# A nanobody against a DUF2059 domain

The surface covered by this nanobody was mostly helical, with exposed hydrophobic side chains set among glutamates, a histidine and an arginine. It belonged to our target, a DUF2059 domain-containing protein from Candidatus Saccharibacteria.

Target sequence: MFQLDDKFFEGIGIERMSPEEAAVFKQHVQEELEARIGERIMDGFSSEKLEEFEQIMDDAPGFVDNWLRLNVPDFRNDKTFAALVQNNNGQETRQVISEFASLKWLEINRPDFNQISMLVIKEMQDELKANIDKIFS

Starting nanobody: QVQLQESGGGLVQAGGSLRLSCAASGSIRSGGLFTWYRQAPGKQREWVATMTSYGSETYASSVEGRFTLSRDNAKNTVYLQMNSLKPEDTAVYYCNLLDSLVFYWGQGTQVTVSS

Predicted complex (target, then binder):
């Protein structure tokens, strides 16, 4: 998920906050970004595609392995999969496999993910610029 | 549309305690970031404390150790327990909610701490 950097907050006037206030505010804005991106990414999928994603996330019996066989053959050599396994103490659990399949599902079905994320970031920055002065008045 | 109602303000002697409440009505979309601010006459609004949607608490250094936040999720209410009050804590205390990047304000509640 995208991580908001100091440039994002520099444009909205956050320097008027104490460091402790700013840290909590930044975390909340980051959570809002993730929620908005998630909502926008899921918009417009058919019920069949949404069900497919849910079955992957739930590790439905036999579904994830069959989906990977058809869509990501040789997935164990994928760099993203290797990173997930490494982050799980080298253990290839069902949760790691399901998480990997979820990431690949999104990559295949939402190739515009970066464009959507950038749009959401700009929208949020514009909204914050319009409203943040109400805190300091 | 969210509305905030503060309560619990009043007059108290130095060293005393008060508990402020901020009750939110309406639909909160993102779980809400509740913040207490205070403003003394002729001064800029001062941040006091913030409670995140996941229950984390952060305090201004001037009140840390004396003020405590808590939350009743069933009532959608945040509380500010203020102990060991000092005359410099005298102010109008405002509750703020940040939800989906929209700021909502309560009317404020007066806290007066006499010496």
């Amino acid at each position: 998920m995208f991580q908001l950097d100091d440039k994002f907050f520099e444009g909205i006037g956050i320097e008027r906050m104490s460091p402790e206030e700013a840290a909590v505010f930044k975390q909340h804005v980051q959570e809002e970004l993730e929620a908005r991106i998630g909502e926008r990414i899921m918009d417009g999928f058919s019920s069949e595609k949404l069900e497919e994603f849910e079955q992957i996330m739930d590790d439905a019996p036999g579904f994830v392995d069959n989906w990977l066989r058809l869509n990501v053959p040789d997935f164990r050599n994928d760099k993203t999969f290797a990173a997930l396994v490494q982050n799980n103490n080298g253990q290839e659990t069902r949760q790691v496999i399901s998480e990997f399949a979820s990431l690949k599902w999104l990559e295949i079905n939402r190739p515009d993910f970066n464009q959507i994320s950038m749009l959401v970031i700009k929208e949020m920055q514009d909204e914050l610029k319009a409203n943040i002065d109400k805190i300091f008045s | 549309q969210v509305q905030l109602q503060e309560s619990g303000g009043g007059l108290v002697q130095a060293g005393g305690s008060l508990r402020l409440s901020c009750a939110a009505s309406g639909s909160i979309r993102s779980g809400g970031l509740f913040t207490w601010y205070r403003q003394a006459p002729g001064k800029q609004r001062e941040w006091v404390a913030t409670m995140t949607s996941y229950g984390s608490e952060t305090y201004a250094s001037s009140v840390e150790g004396r003020f405590t936040l808590s939350r009743d999720n069933a009532k959608n209410t945040v509380y500010l327990q203020m102990n060991s009050l000092k005359p410099e804590d005298t102010a109008v205390y405002y509750c703020n909610l940040l939800d989906s990047l929209v700021f909502y304000w309560g009317q404020g509640t007066q806290v007066t701490v006499s010496s």

Every structure and outcome here came from a prediction model, and real binding may differ. Numbering runs sequentially along each chain, without an antibody scheme. In each round, replacements were made in the best nanobody so far, which we will call the parent.

## Round 1: T58N/Y59N/S100E

We began with T58N/Y59N/S100E. In CDR2, T58 lay against the target's E20 and V24, while Y59 had no lasting contact. In CDR3, the backbone of S100 hydrogen-bonded to the target's R36.

Predicted binding held about steady, and the parent stayed. N58 kept only V24. E100 made a backbone bond to the target's H28 but sat near the like-charged E32, so gains and costs may have cancelled.

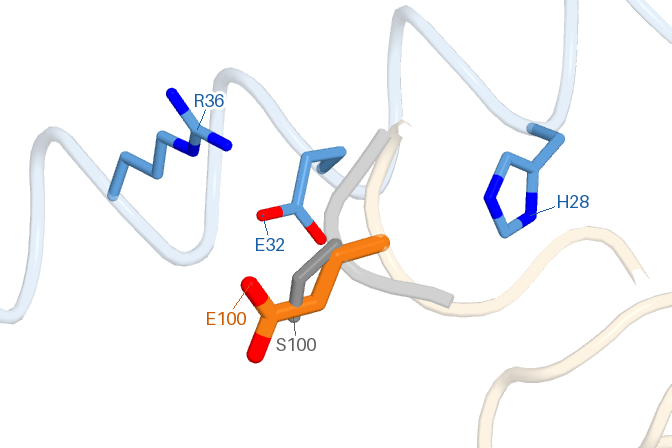
S100E with the target's H28, E32 and R36, with the old side chain gray, the new one orange and target residues blue. Here and below, any dashes link polar atoms that lie close in one sampled model; the text goes by what most predictions agree on, which may be fewer bonds.

## Round 2: Y54V

Next came Y54V, at a CDR2 tyrosine that only grazed the target's Q27 and E31.

For this variant, computed affinity stayed roughly level, and the parent was retained. Valine made no steady contact, suggesting that the ring had contributed little.

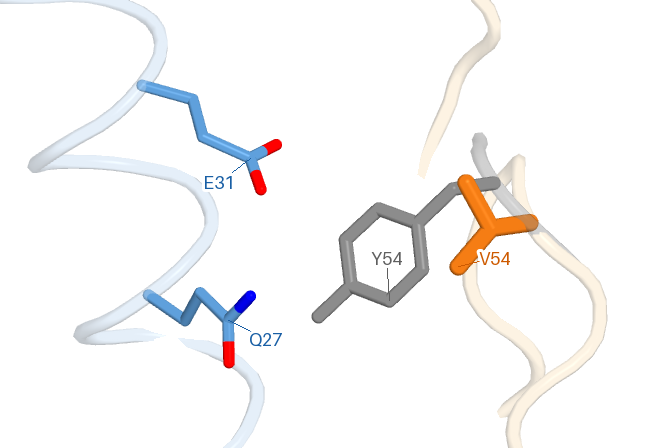
Y54V with the target's Q27 and E31.

## Round 3: S30A/L98F

S30, in CDR1, brushed the target's H28 and E32. L98, in CDR3, rested on F25 and H28, bonding to the latter through its backbone.

With S30A/L98F, the model expected binding to be essentially untouched, so neither was kept. A30 lost contact, while F98 reached further, to the target's V29 and L128, without the backbone bond. The nanobody's R29 gained a salt bridge to the target's E32, but the extra contacts brought no net benefit.

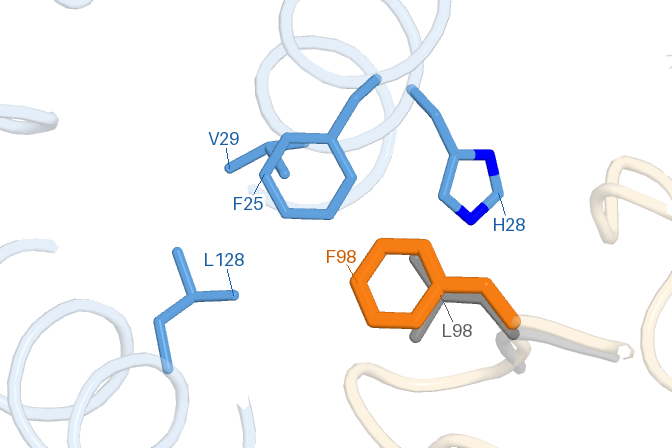
L98F with the target's F25, H28, V29 and L128.

## Round 4: R29K/T50F/S100L

Here we had R29K/T50F/S100L. R29, in CDR1, skimmed the target's E39, T50 in CDR2 sat on V24, and S100 had its backbone bond to R36.

Afterward, the nanobody showed a large loss in predicted affinity, and the parent stood. The model could not place it reliably. Bulkier side chains at 50 or 100 may have crowded the interface, though no single cause was isolated.

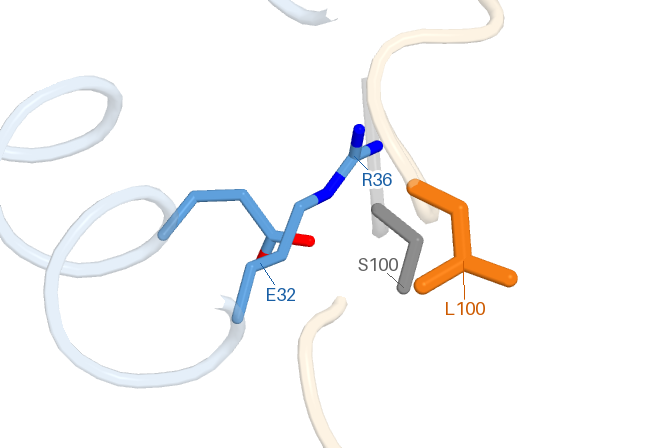
S100L with the target's E32 and R36.

## Round 5: R29Y/L33K/S100N

R29Y/L33K/S100N revisited R29 and S100, near the target's E39 and R36, and added CDR1's L33, which lay on V24 and H28.

Modelled binding deteriorated sharply, and the variant was dropped. No dependable pose emerged. Putting a charge on a hydrophobic contact at 33 could be costly, but the other replacements were suspects too.

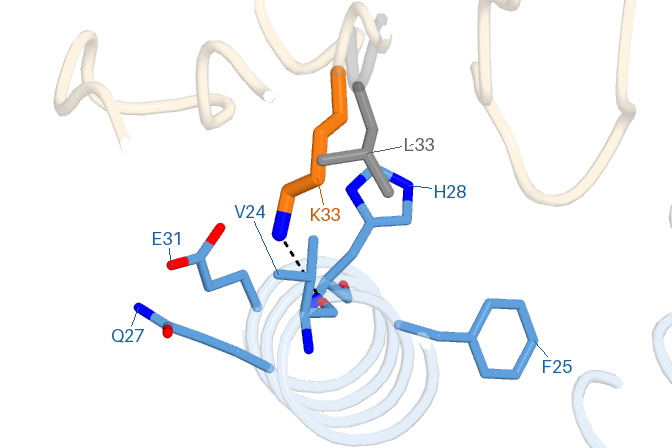
L33K with the target's V24, F25, Q27, H28 and E31.

## Round 6: L98F/L101I

L98F/L101I changed the leucine on the target's F25 and H28, along with its CDR3 neighbor spanning E32, R36, M124 and L128.

For this pair, predicted affinity fell, leaving the parent in place. The pose was uncertain. Since L98F had been tolerated earlier, suspicion fell on isoleucine's branching near the backbone, or on the combination.

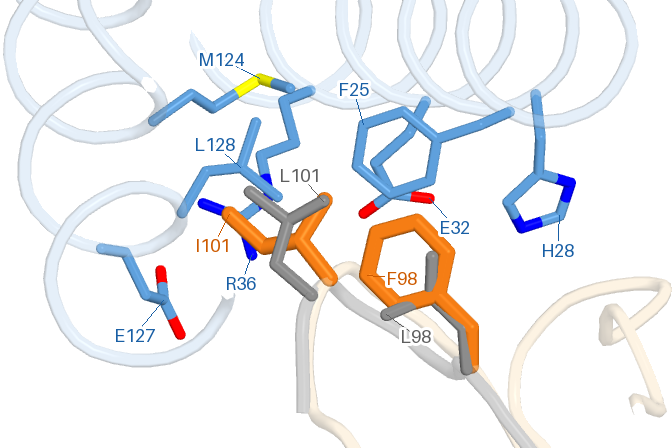
L101I and L98F with the target's F25, H28, E32, R36, M124, E127 and L128.

## Round 7: F103G

F103G removed a CDR3 ring that leaned on the target's N131 and I135.

The model expected binding to be improved, and this became the parent. Glycine only brushed the target's K134 and I135, but the nanobody's L98 now reached I135. S100 traded its backbone bond to R36 for one to H28, and also bonded to E32. Losing the ring perhaps let the loop settle more favorably.

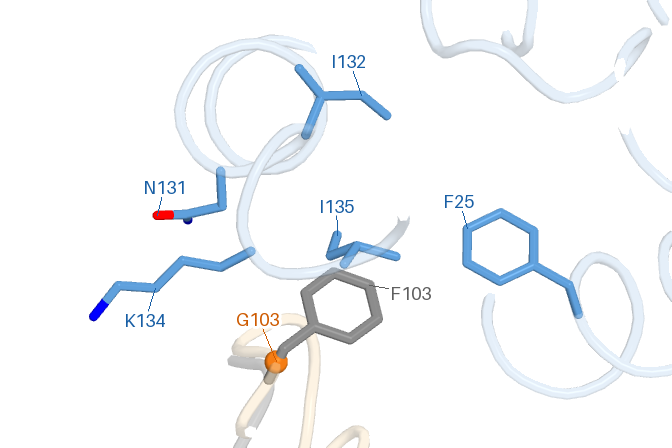
F103G with the target's F25, N131, I132, K134 and I135.

## Round 8: G32Y/V102T

G32Y/V102T altered a CDR1 glycine and a CDR3 valine, neither in steady contact with the target.

After these replacements, computed affinity showed a gain, and both were carried forward. Y32 lightly touched the target's H28, and T102 its N131. Threonine's hydroxyl might suit that polar neighbor, but such faint contacts did not explain the result.

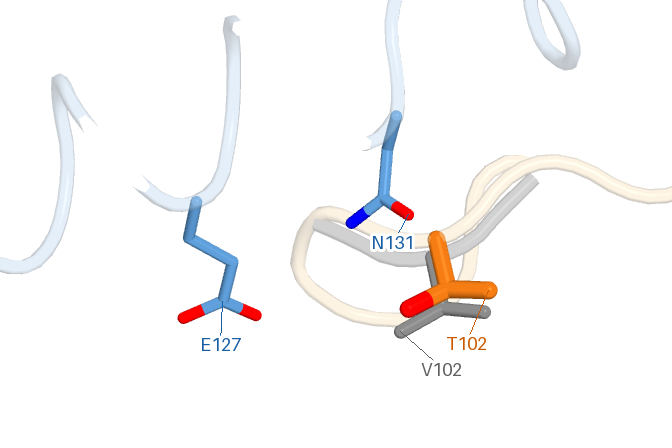
V102T with the target's E127 and N131.

## Round 9: G31N/L101Y/T102R

Then came G31N/L101Y/T102R. G31, in CDR1, grazed the target's H28, and T102 grazed N131. L101 lay across E32, M124, E127 and L128, with a backbone bond to N131.

Predicted binding deteriorated greatly, so the parent remained. N31 gained hydrogen bonds to the target's H28 and E32, but Y101 lost E32 and the N131 bond, and R102 found no steady partner. Framework residue W105 also lost a bond to the target's K134 backbone. A disturbed CDR3 may have outweighed the CDR1 gains.

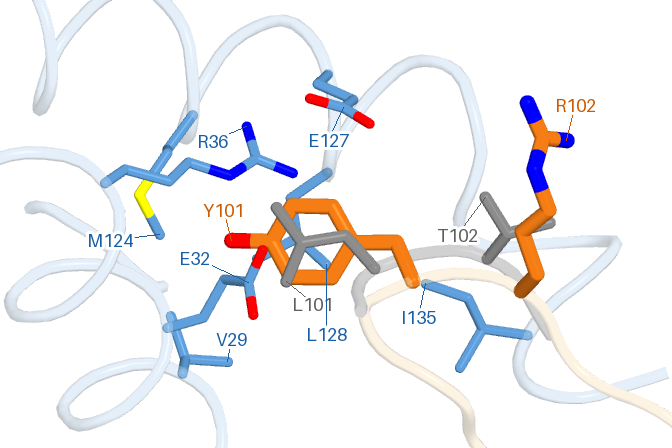
L101Y and T102R with the target's V29, E32, R36, M124, E127, L128 and I135.

## Round 10: R29M/N96T/S100F

Before R29M/N96T/S100F, R29 sat near the target's like-charged R36, and CDR3's N96 just reached I135. S100 hydrogen-bonded to H28, E32 and R36.

For this variant, expected affinity fell steeply, and it was set aside. There was no trustworthy pose. Phenylalanine lacks serine's hydroxyl, a possible cost that could not be separated from the other changes.

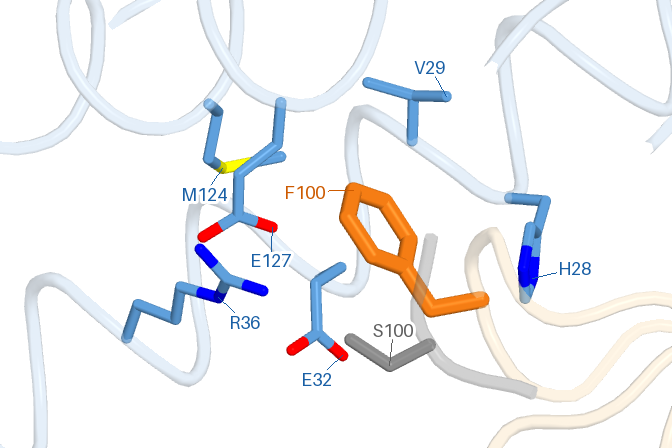
S100F with the target's H28, V29, E32, R36, M124 and E127.

## Round 11: Y32F/L33F/S100N

Y32F/L33F/S100N changed Y32, at the edge of the target's H28, L33, on V24 and H28, and S100, bonded to H28, E32 and R36.

The model expected binding to be badly compromised, and the parent held. Placement was again unreliable. Shape may matter at 33 or 100, since keeping the former hydrophobic and the latter polar was not enough.

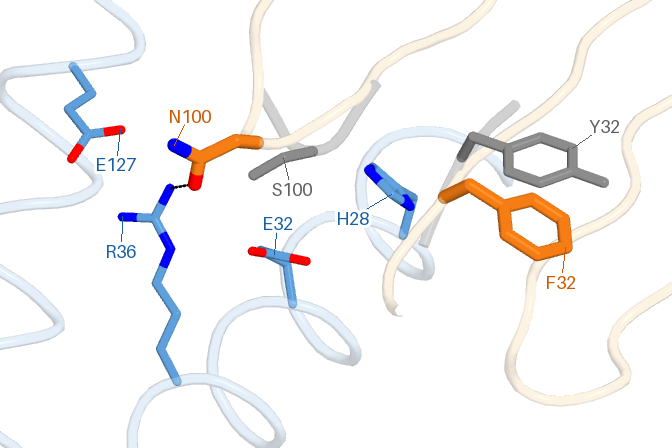
S100N and Y32F with the target's H28, E32, R36 and E127.

## Round 12: L101F

L101F came alone, replacing the leucine that covered the target's E32, M124, E127 and L128 and bonded to N131.

After it, the nanobody showed a loss in modelled affinity, and leucine stayed. The ring added the target's V29 and R36, yet the bonds to N131 and from W105 to K134 disappeared, as they had with tyrosine. An aromatic here apparently shifted the loop.

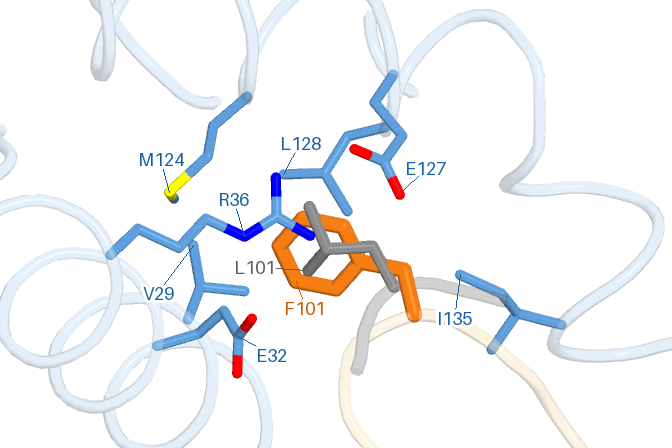
L101F with the target's V29, E32, R36, M124, E127, L128 and I135.

## Round 13: L101Y/G103S

L101Y/G103S changed that same leucine, together with the glycine beside the target's K134 and I135.

Computed binding deteriorated severely, and neither was adopted. The model settled on no convincing pose. This fitted the earlier trouble with rings at 101, though serine might also have constrained the loop.

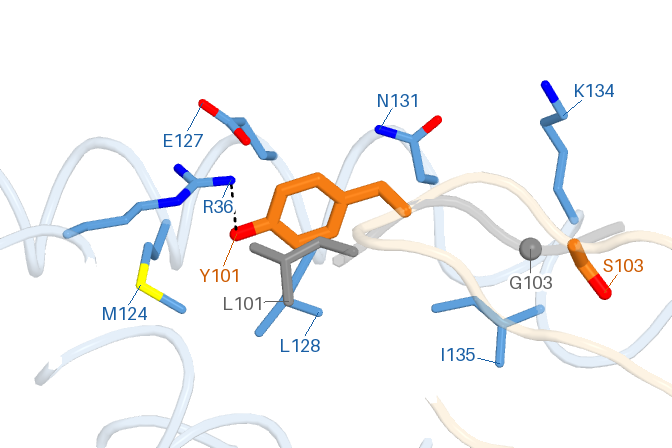
L101Y and G103S with the target's R36, M124, E127, L128, N131, K134 and I135.

## Round 14: L33Q/Y54H/L98H

Next was L33Q/Y54H/L98H. L33 rested on the target's V24 and H28, Y54 skimmed Q27 and E31, and L98 met F25, H28 and I135.

For this variant, predicted affinity fell a long way, and the parent was unchanged. Without a reliable pose, we could only infer that polar groups at 33 or 98 suited the largely hydrophobic patch poorly.

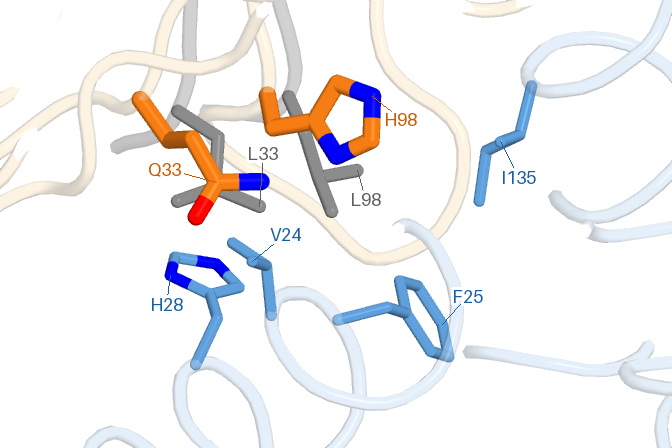
L98H and L33Q, laid onto the parent's pose, with the target's V24, F25, H28 and I135.

## Round 15: G31L/T58Y/L98V

G31L/T58Y/L98V replaced the glycine grazing the target's H28, the threonine on V24, and the leucine on F25, H28 and I135.

The model expected binding to be improved, and all were kept. L31 settled against the target's E31, Y58 stayed on V24, and V98 touched its partners only lightly. The nanobody's L33 now reached the target's F25, L101 regained R36, and T102 pressed on N131. A smaller residue at 98 may have let its neighbors approach, though the credit was shared.

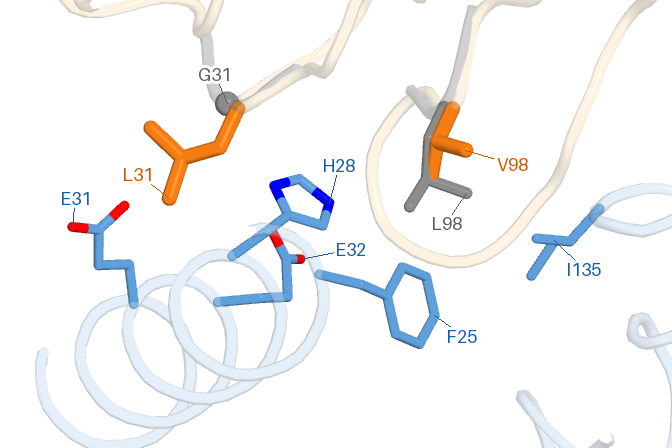
L98V and G31L with the target's F25, H28, E31, E32 and I135.

## What this target wants

The best design overall carried G31L/G32Y/T58Y/L98V/V102T/F103G. Its predicted binding was far better than the start's, with moderate confidence in the interface.

Final nanobody: QVQLQESGGGLVQAGGSLRLSCAASGSIRSLYLFTWYRQAPGKQREWVATMTSYGSEYYASSVEGRFTLSRDNAKNTVYLQMNSLKPEDTAVYYCNLVDSLTGYWGQGTQVTVSS

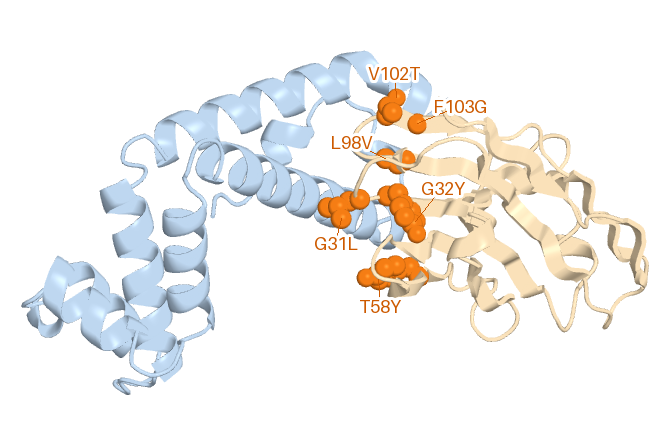
The final complex, with the target pale blue, the nanobody pale orange and the changed side chains as orange spheres.

The predictions favored leucine at nanobody position 101, bridging the target's E32 and R36 to M124, E127 and L128. Beside it, they favored a small hydrogen-bonding serine at 100, although glutamate was tolerated early on. Glycine beat phenylalanine at 103, and the best design had compact residues at 98 and 102.

The target's V24, F25 and H28 were covered by the nanobody's L33, T50 and Y58, supporting nonpolar contact there. Framework residues held the edges, with Y37 and W47 at the target's E20–E21 end and W105 at K134, F136 and S137.

The predictions argued against rings at 101. Less directly, since those replacements never came alone, they discouraged changing L33, putting leucine, phenylalanine or asparagine at 100, or putting histidine at 98. Above all, they appeared to favor a well-seated CDR3 over side chains that simply touched more of the target.